The starting design is a nanobody directed at the HigA family addiction module antitoxin from Xanthocytophaga, and it sits against two helical stretches and their adjoining loops. Every structure and effect described here comes from computation, and none has been confirmed by experiment.

Target sequence: MEKEHPMHPGILLKKQLQSANIKAKFVAEKIHVSNSQFGDILNGKRRITPKIALLLEKEFGYRAKEWVRLQADYELELERIEMVNGVNESTL

Starting nanobody: EVQLQASGGGLVQAGGSLRLSCAASRSISDFFGMGWYRQAPGKQRELVASILGGGSTRYPDSVKGRFAISRDNAENTVYLQMNSLKPEDTAVYYCNTILRSGDTFWGQGTQVTVSS

In silico complex, binder last:
Amino acid sequence: MEKEHPMHPGILLKKQLQSANIKAKFVAEKIHVSNSQFGDILNGKRRITPKIALLLEKEFGYRAKEWVRLQADYELELERIEMVNGVNESTL
Amino acid sequence: EVQLQASGGGLVQAGGSLRLSCAASRSISDFFGMGWYRQAPGKQRELVASILGGGSTRYPDSVKGRFAISRDNAENTVYLQMNSLKPEDTAVYYCNTILRSGDTFWGQGTQVTVSS
């Protein structure tokens, strides 16, 4: 409630890849997912699953547990926001 | 809040070599990545080498096989070895770092001039 909306970890990954000048399509090919699926991840429309996190770790050295943690934190904060809004509306 | 100091530029004849250094004010072992960029007058800044935290390196075709990025975590320094230099490599060279937050920090440029 005191924080701004949480940022999907895919948006963070997109920022990191852009900063490193790595095109999304090369990553998608390396981790064996479609460009559409990976694009959805980078735009915050699809979750970073533990399988995806492990593939990213293998290719780029960024620890999979950190991706899994960030995804869970995002989902928890999103649910917290929805429960506050839903509680207010349902009690009316 | 990372200070980067790029050095090692200068004037060199075509076919020559230079080694650039980029010293960081703190440990580089936990960064997402580091890179070298260049900007010639009137042109956009372009990547010439990058190294990720896991050691993976990337180069554009224009410098592949001639430039090599490396790092020394004990010295908190990233290097760019530039071989077989061409007049087209003349530019101001910048280093950057990418934190795990995705935030980037840039060093001051160092001028590289390759005479024909």

Residues are numbered sequentially along each chain, not by an antibody scheme. In the nanobody, F32 of CDR1 packs on target Q16 and Y62, while L52 and R58 of CDR2 rest on target F60 and I22, respectively. CDR3 lays I98 across target S19 and A20 and forms salt bridges from R100 to target E66 and from D103 to target K15. In the framework, Y37 hydrogen-bonds to the backbone of target S19, and L47 touches target N21.

The first mutant combines L52->V, R100->Y and D103->S, replacing the leucine on target F60 and both salt-bridging residues. Predicted binding is much weaker. The model finds no reliable placement, so the loss of the charge pairs is only a possible explanation.

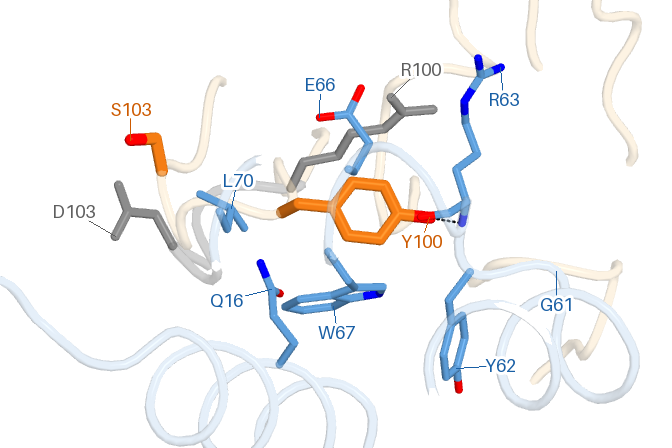
R100->Y and D103->S near target Q16, Y62, R63 and E66, with old side chains in gray, new ones in orange and target residues in blue. Here and below, any dashes link polar atoms that lie close in one sampled model; a bond that most other predictions lack is treated as absent in the text.

The next mutant puts aromatic rings in place of the residues touching target F60, I22 and E66, through L52->F, R58->Y and R100->F. Predicted affinity falls. Its pose is uncertain, and the effects of the three rings cannot be separated.

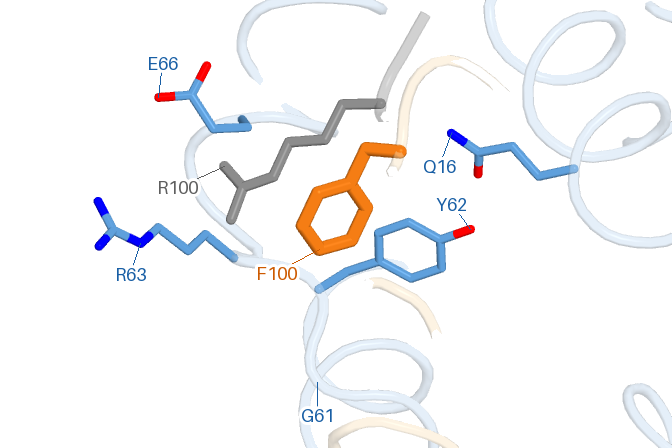
R100->F beside target Q16, Y62, R63 and E66.

G33->S alters a CDR1 residue with no steady target contact, and I98->V shortens the side chain on target S19 and A20. The result is a predicted gain, and this mutant becomes the working design. V98 keeps both contacts, S33 grazes target A20, and the nanobody's F32 now packs on A20 too. A smaller residue at 98 may let this helix settle closer, though either substitution could be responsible.

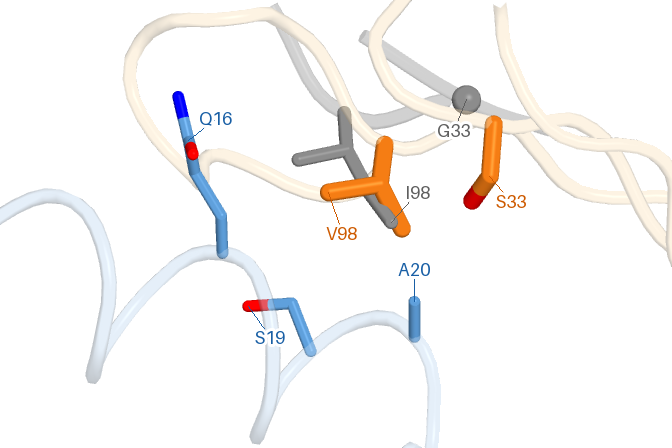
I98->V and G33->S with target Q16, S19 and A20.

F32->V removes a ring that now lies among target Q16, A20, I22, F60 and Y62, while S56->P changes a CDR2 residue that brushes target E59. The modelled interaction gets far weaker. No dependable pose emerges. Valine probably cannot fill the ring's space, and proline may distort the loop.

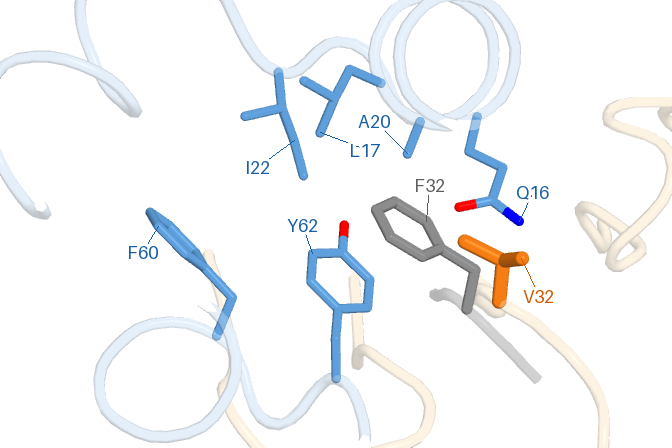
F32->V among target Q16, L17, A20, I22, F60 and Y62.

R58->D and R100->Y remove two arginines. The first only skims target I22, while the second packs on target Y62, pairs with E66 and hydrogen-bonds through its backbone to Q16. Predicted affinity decreases. D58 touches target F26, and Y100 keeps the Q16 and Y62 contacts. The nanobody's F32 gains target L17, and its G54 and S56 bond to target E59, but the salt bridges to E66 and K15 both disappear, which may outweigh these additions.

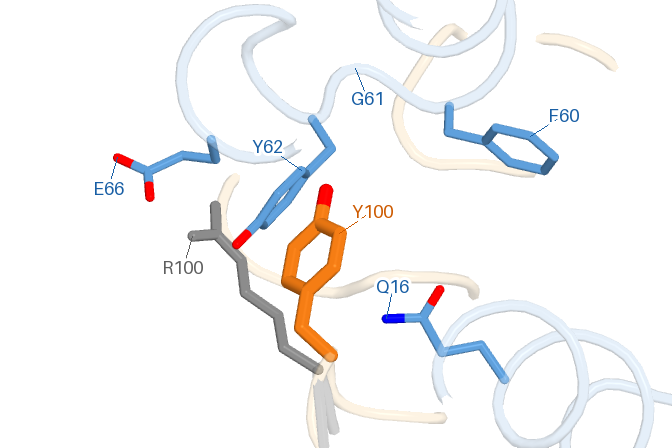
R100->Y with target Q16, F60, G61, Y62 and E66.

F32->Y adds a hydroxyl to the ring nestled between the target helices, and G54->L replaces a CDR2 glycine whose backbone bonds to that of target F60. There is a large predicted loss. The complex cannot be placed with confidence, but a side chain at 54 could plausibly obstruct so close an approach of the backbones.

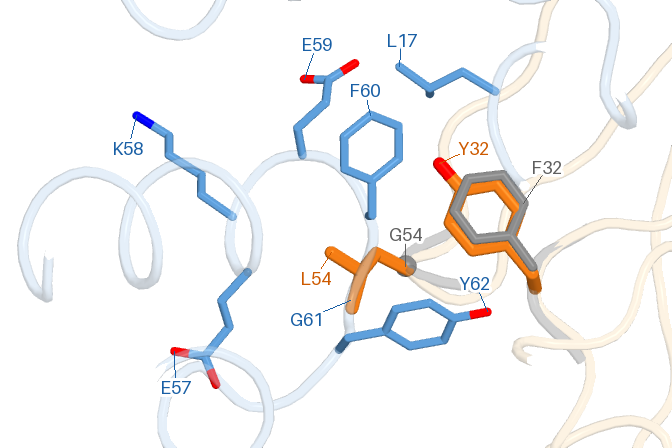
F32->Y and G54->L, laid onto the earlier design's pose, with target L17, E59, F60 and Y62.

F32->Y is next paired with G53->Q, at a glycine just touching target F60 and G61, and R100->V, at the arginine on Y62 and E66. Predicted binding is again much weaker, with no trustworthy pose. Crowding at 32 or 53 and lost reach at 100 are all candidate causes.

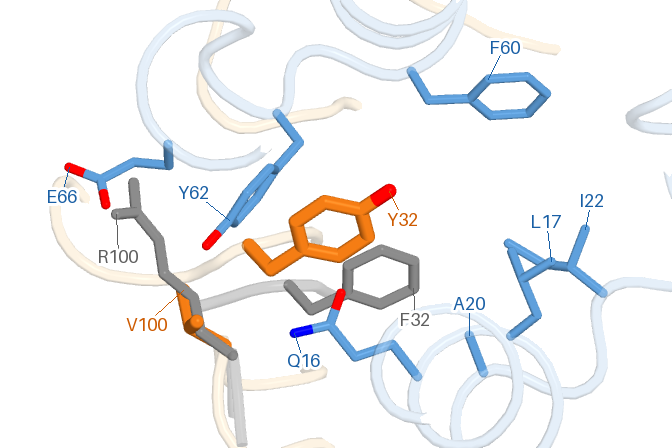
F32->Y and R100->V with target Q16, A20, F60, Y62 and E66.

L52->S, R58->N and R100->F replace the leucine on target I22 and F60, the arginine skimming I22, and the arginine on Y62 and E66. Predicted affinity rises, and all three substitutions enter the working design. S52 hydrogen-bonds to the backbone and side chain of target E59 while still touching F60, and N58 makes no steady contact. F100 packs on target G61 and Y62 and keeps the backbone bond to Q16. The nanobody's G54 and S56 also bond to target E59, and its F32 reaches target L17.

The salt bridge to E66 therefore seems dispensable. Since F100 also appears in the second mutant, its value probably depends on its companions, perhaps a small polar residue at 52 that suits the exposed backbone of E59.

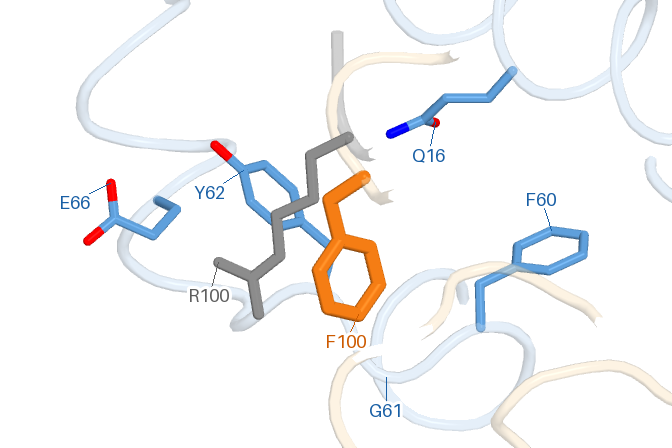
R100->F with target Q16, F60, G61, Y62 and E66.

F32->L replaces the ring on target Q16, L17, A20 and F60, and T104->Q lengthens a CDR3 residue at the edge of target S19. Predicted affinity drops sharply. Q104 packs on S19, but L32 retains only Q16 and F60. Leucine is hydrophobic, yet apparently lacks the breadth to span this site.

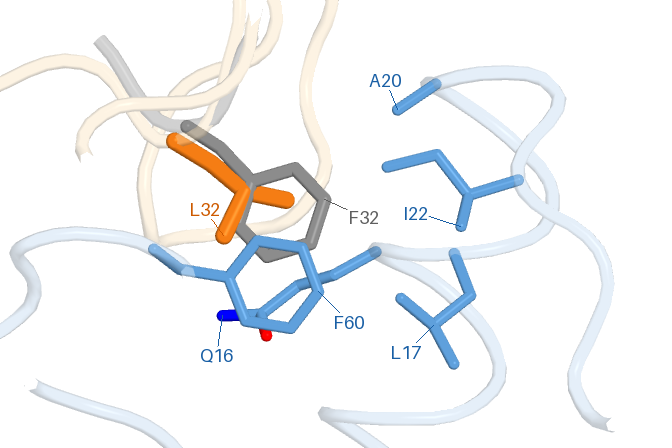
F32->L among target Q16, L17, A20, I22 and F60.

F32->R and G53->K put positive charges in place of that same ring and of a glycine grazing target E59 and F60. The modelled interaction becomes much weaker, and the pose is unresolved. Burying a charge among largely nonpolar residues would be costly, and lysine may not fit at 53.

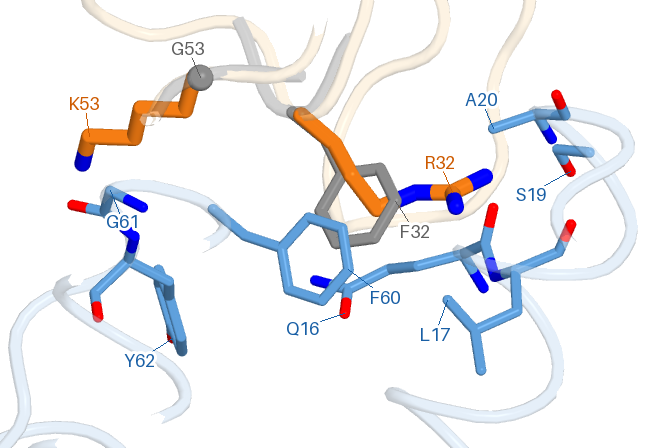
F32->R and G53->K, laid onto the earlier design's pose, with target Q16, L17, A20 and F60.

F31->M changes a CDR1 residue in faint contact with target F60, and F32->Y alters its neighbor between the helices. The predicted loss is large. M31 has no steady contact, while Y32 hydrogen-bonds to target Y62 but no longer packs on L17 or F60. The bond from G54 to target E59 and the packing of F100 on target G61 also go. The hydroxyl may gain its partner at the price of shifting the ring out of its nonpolar seat.

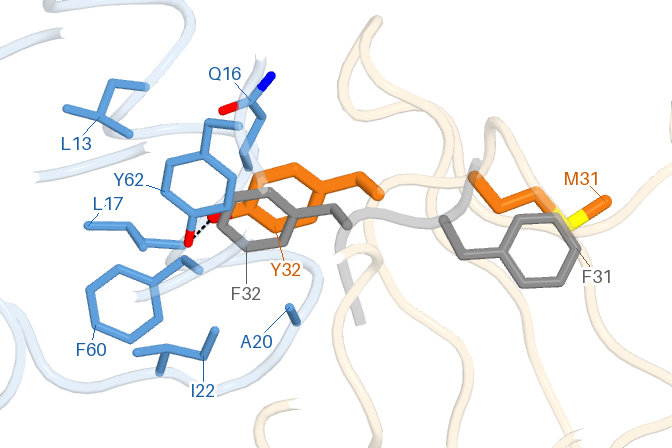
F32->Y and F31->M with target L17, A20, F60 and Y62.

S52->L restores leucine where serine bonds to target E59, and F100->Y adds a hydroxyl to the ring on G61 and Y62. Predicted affinity falls steeply. L52 packs on target I22, E59 and F60 but forms none of serine's hydrogen bonds. Y100 bonds to the backbone of target F60 and loses G61. The serine's polar contacts are plausibly worth more than the added packing, although the tyrosine may share the blame.

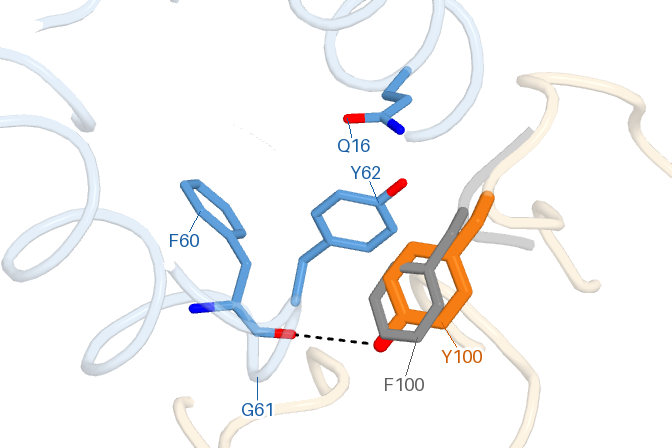
F100->Y with target Q16, F60, G61 and Y62.

F32->Y, at the ring on target L17 and F60, now accompanies S101->Q, at a CDR3 serine that lightly touches target L12 and K15. Predicted binding is far weaker, and no convincing pose is found. Tyrosine at 32 has fared badly with four different sets of partners, which points to the hydroxyl without isolating it.

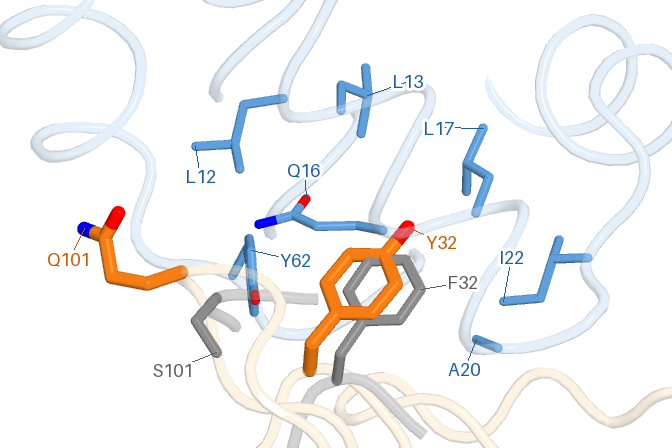
F32->Y and S101->Q with target L12, Q16, L17, A20 and Y62.

S56->K replaces a serine that packs on target F26 and bonds to E59, and S101->T enlarges the serine near L12 and K15. Predicted affinity decreases greatly. T101 touches as lightly as before, while K56 packs on target E59 and F60 without a salt bridge. The nanobody's D30 pairs with target R63, and its F32 and S52 gain contacts with target Y62 and the F60 backbone, respectively. However, both stop packing on F60, and S52 loses its bond to the E59 backbone. The long lysine seems to push the interface out of register.

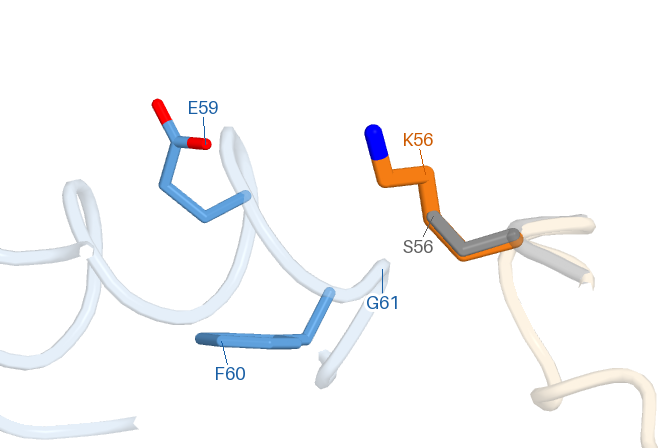
S56->K with target E59, F60 and G61, the old binder laid onto the new pose.

V98->F enlarges the residue on target S19 and A20, and D103->N removes the charge paired with K15. A large predicted loss follows, with no reliable placement. A ring may be too bulky where valine and isoleucine fit, and asparagine cannot form the salt bridge.

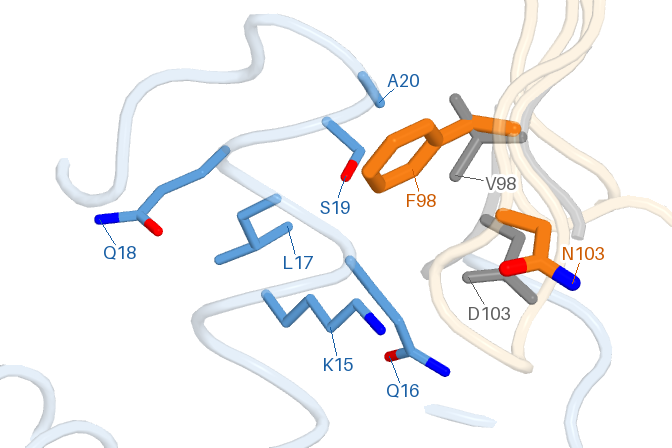
V98->F and D103->N, laid onto the earlier design's pose, with target K15, S19 and A20.

G54->W replaces the glycine whose backbone bonds to target E59, and S101->E adds a charge near L12 and K15. The modelled interaction gets much weaker, and its geometry is uncertain. Like leucine earlier, tryptophan probably keeps the two backbones apart.

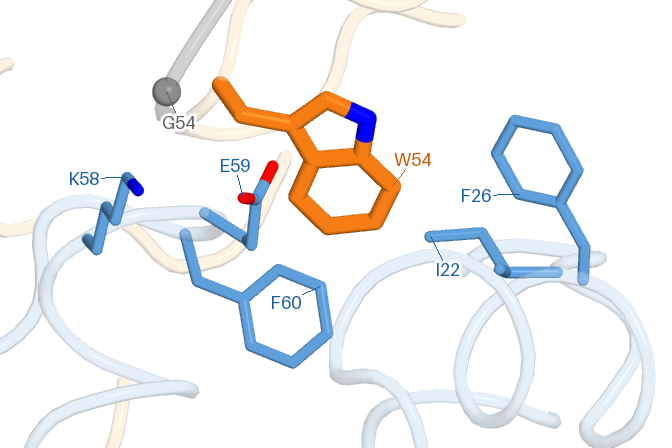
G54->W with target I22, F26, K58, E59 and F60.

F31->G and G53->L change residues that graze target F60, while G102->T replaces a CDR3 glycine bonded through its backbone to target S19. Predicted binding is far weaker. Without a credible pose the cause is unclear, though every mutant with a side chain at 53 has behaved this way.

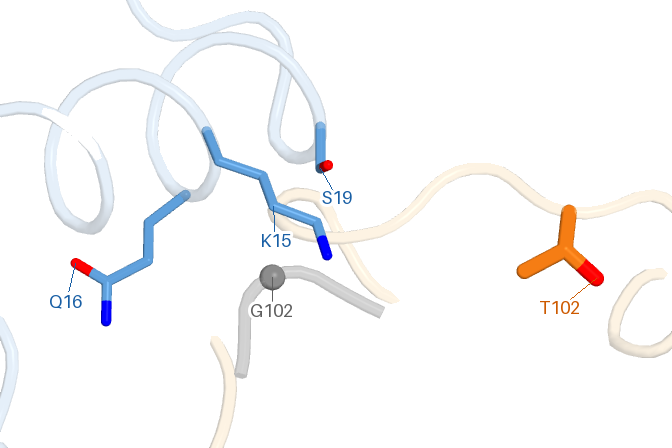
G102->T, laid onto the earlier design's pose, with target K15, Q16 and S19.

S56->W, at the serine on target F26 and E59, is combined with G102->T, at the glycine bonded to S19. Predicted affinity falls. W56 packs broadly on target I22, F26, V27, K30 and F60, T102 touches K15 and Q16, and the nanobody's F32 reaches target L13. Yet the hydrogen bonds made by the old residues vanish, as do the D103 salt bridge and the packing of F100 on target G61. More buried surface does not appear to repay these losses.

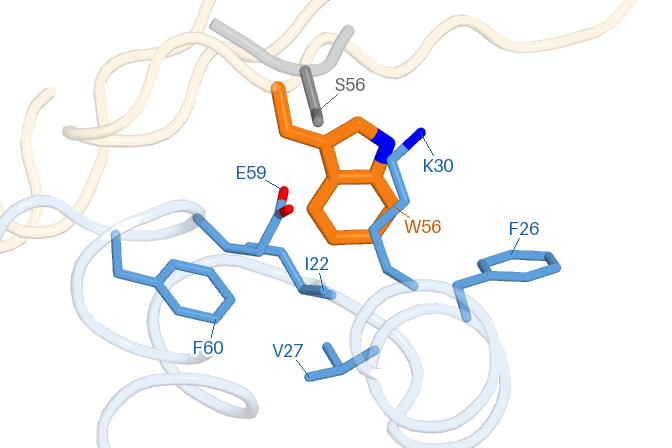
S56->W with target I22, F26, V27, K30, E59 and F60.

I28->L changes a CDR1 residue with no steady target contact, and L99->G strips a CDR3 side chain that only brushes target Q16. Predicted affinity increases, and both substitutions are kept. Neither residue gains a contact, but F32 now packs on target L13 and T104 on target S19. The effect is presumably indirect, perhaps a change in how the loops settle.

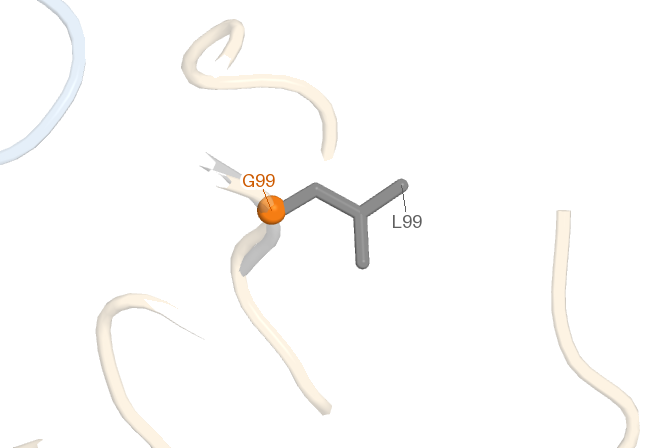
L99->G, with no target residue close enough to be drawn.

This mutant is the best design of the series, with a confidently modelled interface and much stronger predicted binding than the start. It carries I28->L, G33->S, L52->S, R58->N, I98->V, L99->G and R100->F.

Final nanobody: EVQLQASGGGLVQAGGSLRLSCAASRSLSDFFSMGWYRQAPGKQRELVASISGGGSTNYPDSVKGRFAISRDNAENTVYLQMNSLKPEDTAVYYCNTVGFSGDTFWGQGTQVTVSS

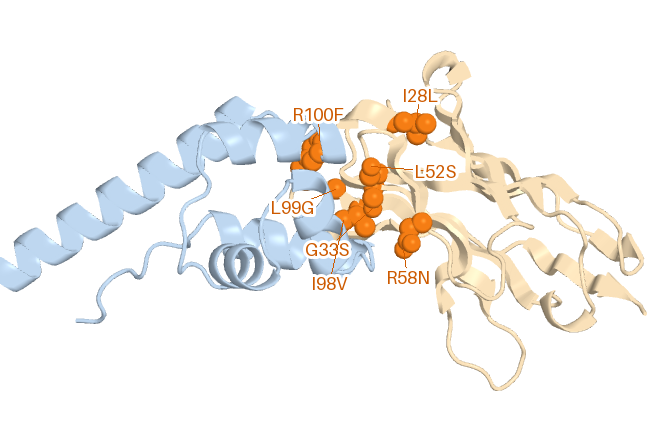
The whole final complex, with the target in pale blue, the nanobody in pale orange and side chains that differ from the start as orange spheres.

For this target, the predictions favor a phenylalanine at nanobody position 32, seated among target L13, Q16, L17, A20 and F60. Every mutant with a smaller, charged or hydroxyl-bearing residue there shows a large predicted loss, though each carries other substitutions too. In CDR2 they favor serines at 52 and 56 to hydrogen-bond with target E59, and glycines at 53 and 54 to let the backbones meet. In CDR3 they favor a compact valine at 98 on target S19 and A20, phenylalanine at 100 on G61 and Y62, glycine at 102 beside S19, and aspartate at 103 opposite K15, with glycine at 99 as a possible indirect help. They argue against adding bulk where the loops lie close to the target, and against trading well-placed hydrogen bonds or the K15 salt bridge for extra packing.